The starting design is a 112-residue nanobody against a nuclear transport factor 2 family protein from the Sinorhizobium/Ensifer group.

Target: MVAVVEQFFAAINDRRIHDVLKAFLCGAVVNDQLTEYEGYDAIAAWLRRDLFDQHASIVAVQHTVRATGVVSMVEMTGDFAGLGLPEPLVLSWYFSIANGSIDQLVILRTAL

Starting nanobody: EVQLVESGGGLVQAGGSLRLSCVASGITSDLDYMAWYRQPPGNERDWVATIGPRGPHYADSVKGRFTVSRDNAKNTLYLQMNSLEPEDTATYYCWDQLEGIWGQGTLVTVSS

Numbering runs sequentially along each chain, without an antibody scheme. Everything said here about binding comes from computed structures and scores, not from experiment.

The nanobody covers a patch of strands and the neighboring loop, target residues 84 to 88. Its Y33 (CDR1) and R54 (CDR2) converge on target E75, while T50 and H57 (CDR2) hold target E87 and P88. From CDR3, W95 lies against target P86, and Q97 and L98 meet target V90. The framework joins in, with Y37 hydrogen-bonding to the backbone of target G84 and W47 resting on the same loop. Each mutant is made from, and compared with, the best design so far, the incumbent.

## Mutant 1: G100R

G100R is far inferior by the score. The CDR3 glycine only grazes target A111, and with arginine the complex cannot be placed reliably. Added bulk, charge or lost backbone freedom could be responsible.

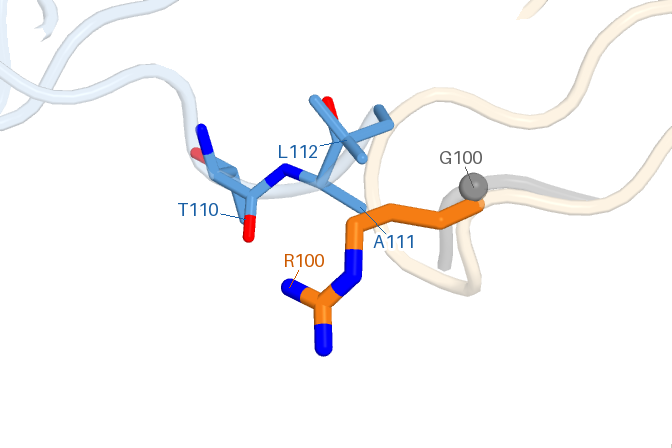
G100R overlaid on the incumbent's pose near target T110, A111 and L112, with the old side chain gray, the new one orange and the target's residues blue. These views use one predicted model apiece and draw its polar contacts as dashes; the text goes by what most predictions agree on, which may be fewer bonds.

## Mutant 2: Y33M

Y33M is expected to hurt badly. The tyrosine hydrogen-bonds to target E75 and packs against E75, P88 and V90, whereas the mutant has no dependable pose. Methionine keeps hydrophobic character but offers neither a flat ring nor a hydroxyl, which probably matters on this mixed surface.

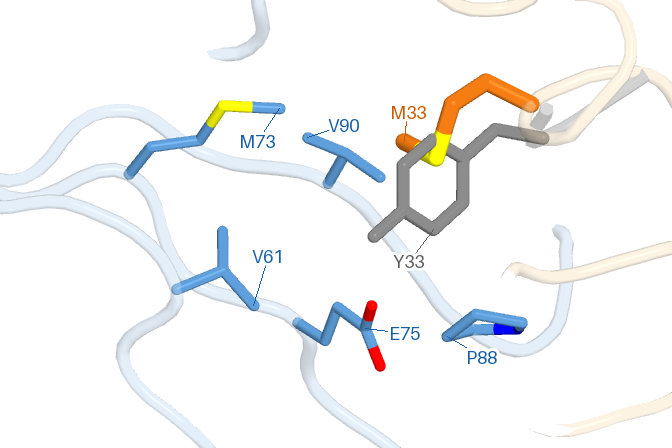
Y33M overlaid on the incumbent's pose, with target E75, P88 and V90.

## Mutant 3: Q97W

Q97W scores about level with the incumbent and is not kept. Glutamine hydrogen-bonds to the backbone of target P88 and V90 and lies against L89 and V90. Tryptophan bonds to the backbone of target V90 and R109 and spreads over M73, V90, T110 and A111.

The nanobody shifts, and its R54 gains packing on target E75. However, Y33 leaves target P88, and Y37 and T50 lose their hydrogen bonds to the target loop. Gains and losses appear to cancel.

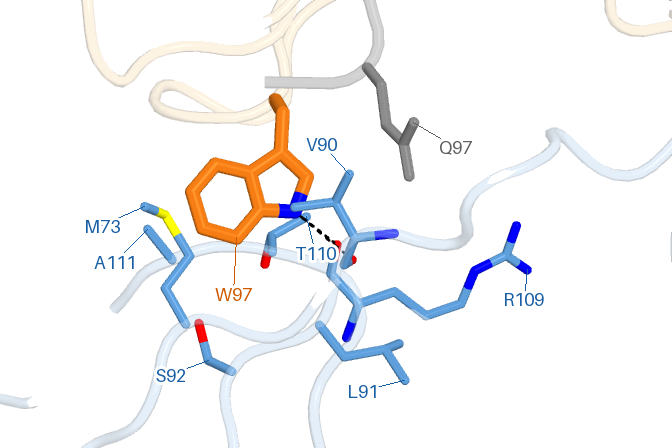
Q97W with target M73, V90, R109, T110 and A111.

## Mutant 4: T50Y

By the score, T50Y falls far below the incumbent. Threonine hydrogen-bonds to the backbone of target E87 and fits against E87 and P88. No convincing pose emerges with tyrosine, which is plausibly too long for a position so close to the loop.

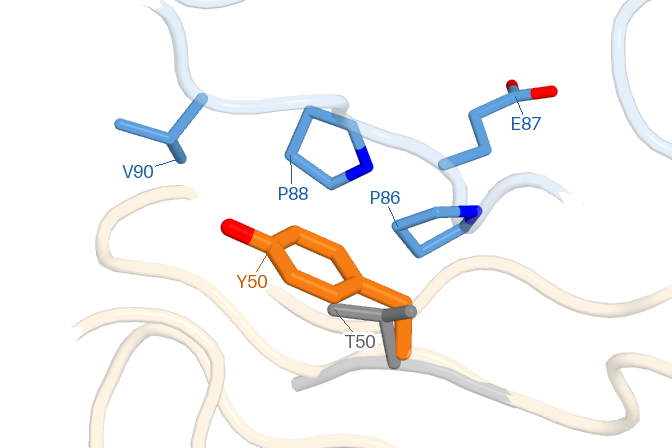
T50Y overlaid on the incumbent's pose, beside target P86, E87 and P88.

## Mutant 5: T50Y/W95I

T50Y/W95I is also far inferior by the score, with no reliable placement. Besides removing the threonine's bond to target E87, it takes away the tryptophan ring that covers target P86. Since T50Y alone is already so damaging, the effect of W95I cannot be read.

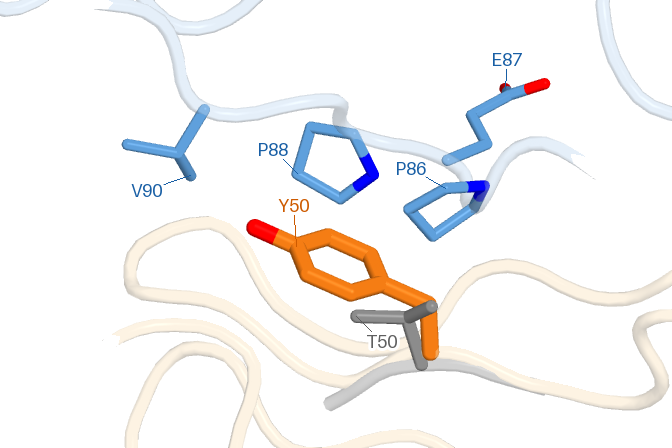
T50Y from the double mutant, overlaid on the incumbent's pose beside target P86, E87 and P88.

## Mutant 6: R54N/Q97V

R54N/Q97V is expected to hurt greatly, and the pose becomes uncertain. Asparagine cannot reproduce arginine's salt bridge to target E75 and has less reach toward V59. Valine has no polar group to take over glutamine's bonds to the backbone of target P88 and V90. Either loss could explain the result.

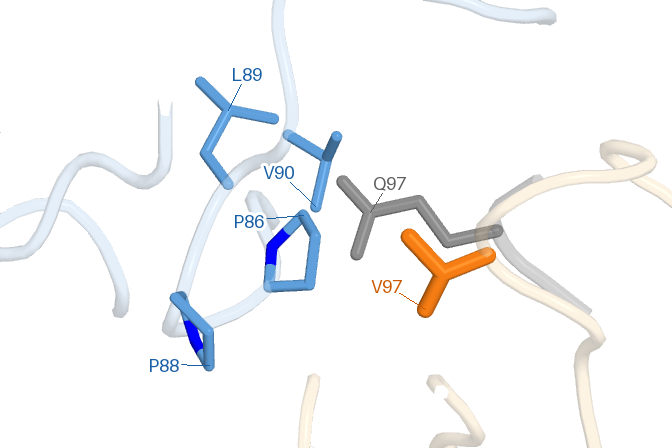
Q97V from the double mutant, overlaid on the incumbent's pose near target P88, L89 and V90.

## Mutant 7: Y33T

Y33T scores far below the incumbent and yields no trustworthy pose. Threonine retains a hydroxyl, but probably holds it too near the nanobody's backbone to reach target E75. It also has little surface to replace the ring on target P88 and V90.

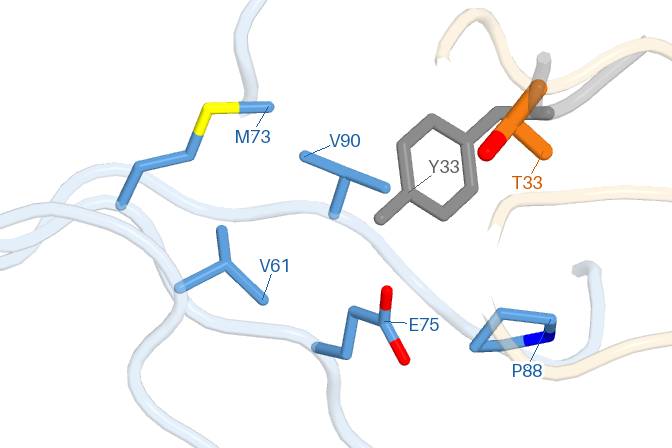
Y33T overlaid on the incumbent's pose, facing target E75, P88 and V90.

## Mutant 8: D30S/H57Y

D30S/H57Y is superior by the score and becomes the incumbent. CDR1 position 30 makes no lasting target contact with either residue. At 57, tyrosine keeps histidine's packing on target E87 and P88 but drops the hydrogen bond to E87. Nanobody Q97 also loses touch with target L89.

The contacts show no obvious gain. A larger ring may cover the loop better, or removing an aspartate may suit an acidic site, but neither substitution is tested alone.

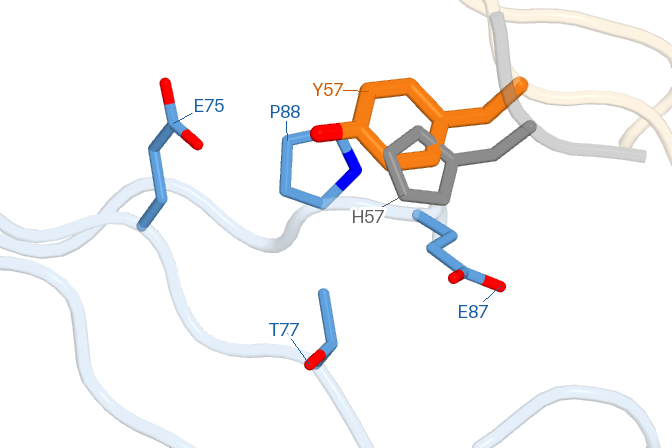
H57Y with target E75, T77, E87 and P88.

## Mutant 9: Y33Q

Y33Q is expected to hurt severely, leaving the placement unresolved. In this incumbent, tyrosine packs on target M73 as well as E75, P88 and V90, and still hydrogen-bonds to E75. Glutamine can donate a hydrogen bond, but presumably cannot replace that broad ring surface.

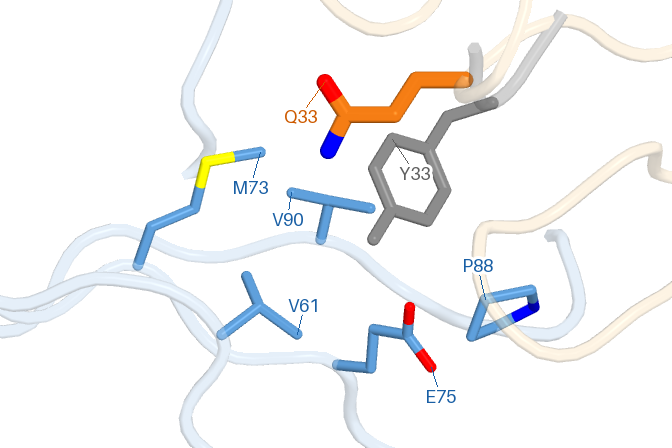
Y33Q overlaid on the incumbent's pose, with target M73, E75, P88 and V90.

## Mutant 10: E99R

E99R is far inferior by the score. The CDR3 glutamate merely brushes target A111, yet reversing its charge leaves no credible pose. So faint a contact does not explain the drop.

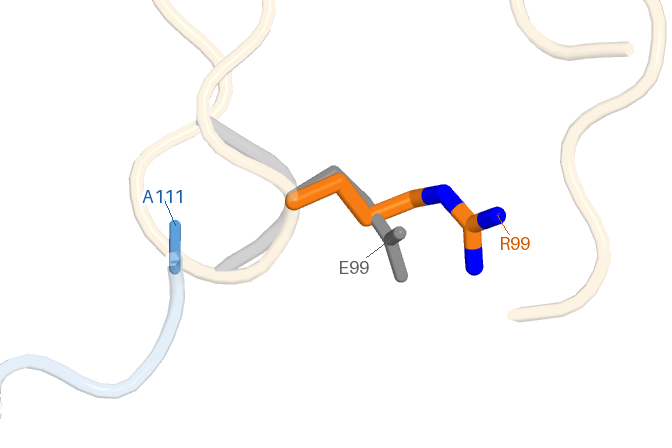
E99R overlaid on the incumbent's pose, near target A111.

## Mutant 11: R54K

R54K, though conservative, is expected to hurt badly. Arginine lies on target V59 and forms a salt bridge with E75, while the lysine mutant has no settled pose. Positive charge alone seems insufficient, and arginine's reach and flat, multi-donor guanidinium group may be needed.

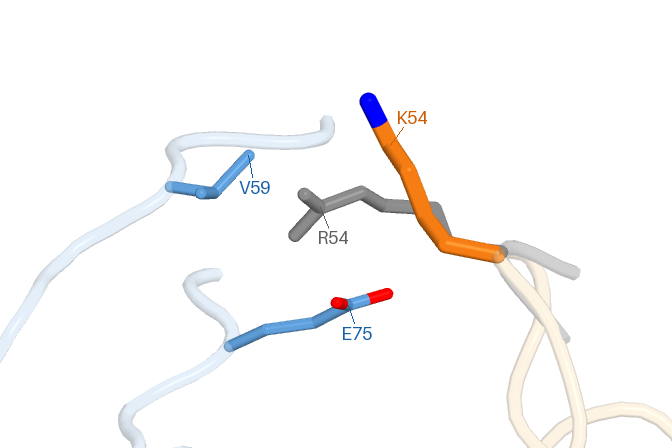
R54K overlaid on the incumbent's pose, with target V59 and E75.

## Mutant 12: G100Q

G100Q is expected to help and is carried forward. Where glycine grazes only target A111, glutamine skims R109, T110 and A111. A neutral polar side chain may suit this edge near the target's C-terminus, although such light contacts are a thin explanation.

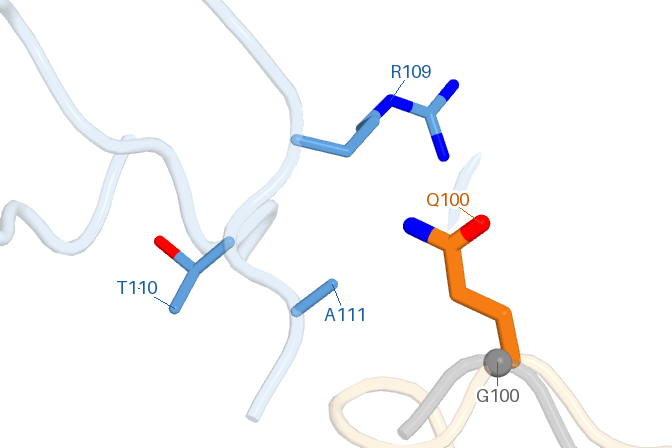
G100Q beside target R109, T110 and A111.

## Mutant 13: Q100E

Q100E proves far inferior by the score. Glutamine's light contact with target residues 109 to 111 gives way to an uncertain pose, despite the nearby positive R109. The shape hardly changes, so the added negative charge or the lost amide donor is the likely cause.

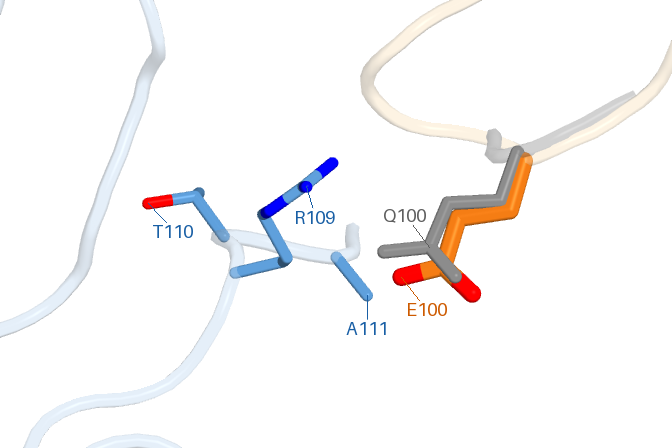
Q100E overlaid on the incumbent's pose, beside target R109, T110 and A111.

## Mutant 14: R54H

R54H is expected to hurt greatly and produces no dependable pose. Arginine here packs on target V59 and E75 while pairing with the latter's charge. Histidine is shorter and mostly neutral, so it probably cannot sustain the salt bridge.

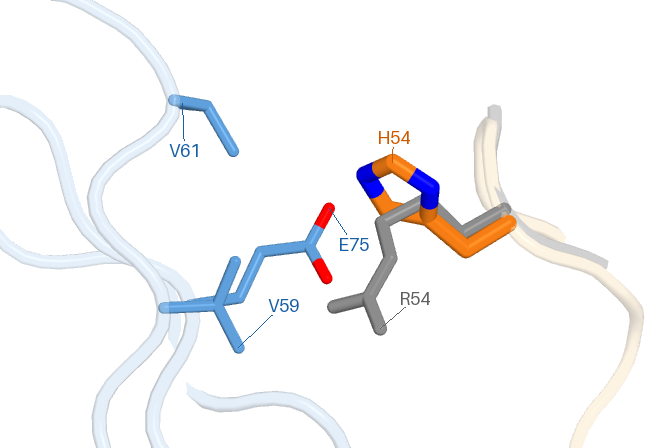
R54H overlaid on the incumbent's pose, with target V59, V61 and E75.

## Mutant 15: Q100L

By the score, Q100L is far inferior. Leucine still skims target T110 and A111, losing only glutamine's faint contact with R109. That hardly accounts for the size of the drop, though a hydrophobic group with little to bury against may be unfavorable.

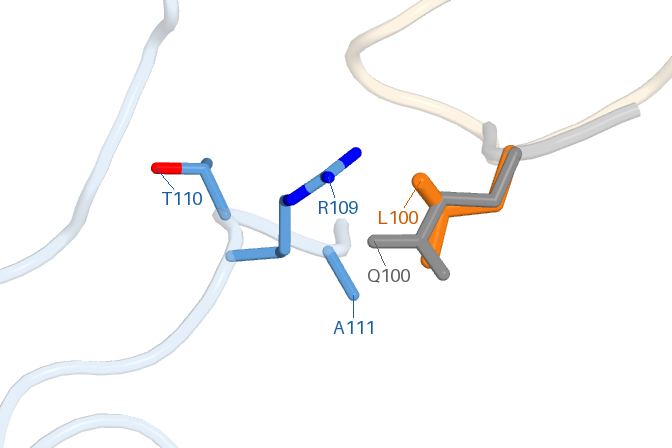
Q100L beside target R109, T110 and A111.

## Mutant 16: Y57N

Y57N is expected to hurt, though less drastically. Tyrosine covers target E87 and P88, whereas asparagine reaches only E87. Aromatic rings stack well on proline, so losing that contact is a reasonable explanation.

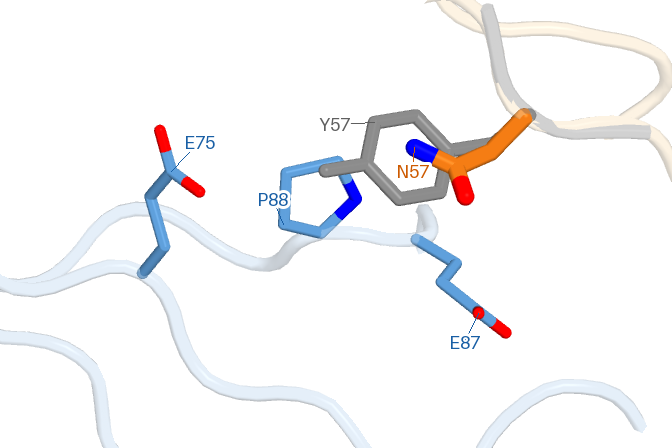
Y57N with target E75, E87 and P88.

## Mutant 17: E99R

E99R, now made with Q100 present, is superior by the score and takes over as incumbent. Glutamate just brushes the target's last residue, L112, while arginine packs against it, plausibly using its longer side chain.

The only difference from mutant 10 is G100Q. The neighboring glutamine may position CDR3 so that arginine fits, although the reversal could also reflect sensitivity in the prediction.

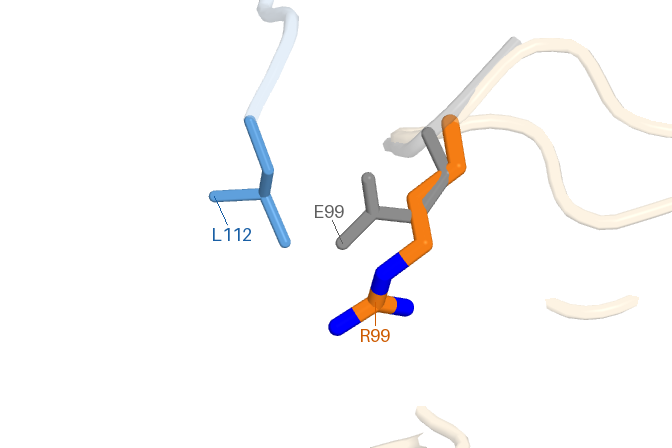
E99R with target L112.

## Mutant 18: Y33R

Y33R is far inferior by the score, with no reliable pose. Arginine could in principle pair with target E75, to which the tyrosine hydrogen-bonds, but nanobody R54 already does so. A flexible, charged side chain is also likely a poor replacement for the ring on target P88 and V90.

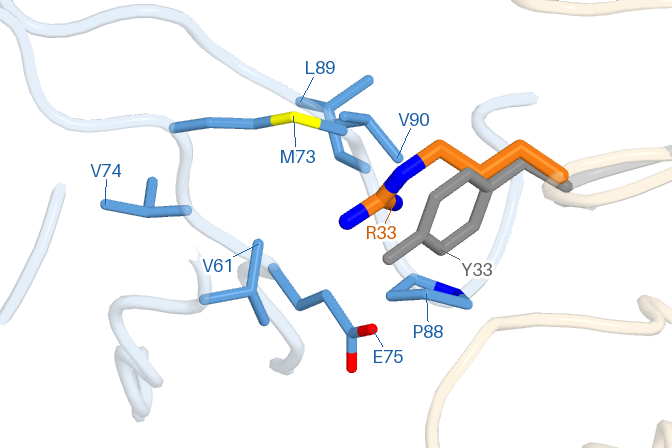
Y33R overlaid on the incumbent's pose, among target M73, E75, P88 and V90.

## Mutant 19: R99F

R99F is expected to hurt badly. Arginine's packing on target L112 disappears, phenylalanine finds no lasting contact, and the nanobody adopts a different pose. Hydrophobicity alone does not seem to secure this contact.

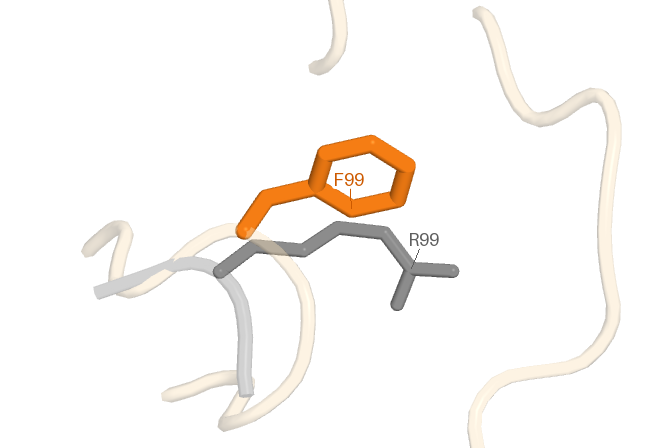
R99F, with the incumbent laid onto the mutant's pose and no target residue near enough to draw.

## What the predictions favor

The best design overall is mutant 17, carrying D30S/H57Y/E99R/G100Q. It is far superior to the start by the score, and its interface is predicted with confidence.

Final nanobody: EVQLVESGGGLVQAGGSLRLSCVASGITSSLDYMAWYRQPPGNERDWVATIGPRGPYYADSVKGRFTVSRDNAKNTLYLQMNSLEPEDTATYYCWDQLRQIWGQGTLVTVSS

Most original contacts persist. In this model, nanobody Y57 also hydrogen-bonds to target E75, and L98 extends to target T110 and L112, forming a backbone-to-backbone hydrogen bond with L112.

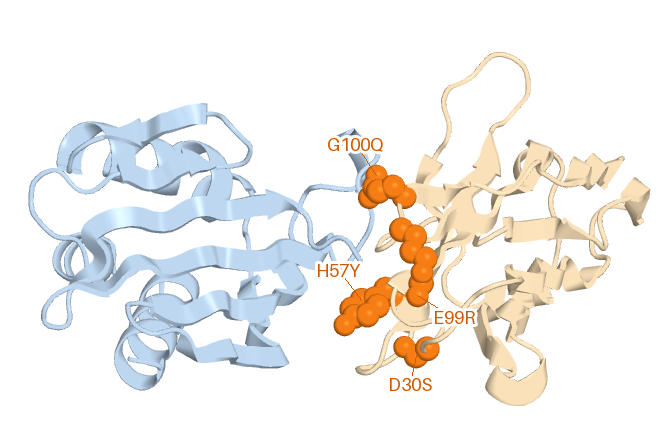
The final complex, with the target pale blue, the nanobody pale orange and side chains that differ from the start as orange spheres.

The predictions favor surrounding target E75 with an arginine at nanobody position 54 and tyrosines at 33 and 57, whose rings also cover target P88. Every replacement tried for Y33 or R54 is heavily penalized, even those keeping a hydroxyl or a positive charge.

Against the target loop, the small polar T50 is preferred to a bulky ring. Nanobody Y37, W47 and W95 also hold this loop, although none is tested alone. Position 97 accepts glutamine or tryptophan, both able to hydrogen-bond to the backbone of target V90, with L98 packing alongside.

At the target's C-terminus, the predictions favor the neutral polar Q100, and R99 only in its company. Avoid arginine, glutamate or leucine at 100, phenylalanine at 99, and shrinking Y57 to asparagine. These edge positions make few contacts, yet they can change the predicted outcome sharply.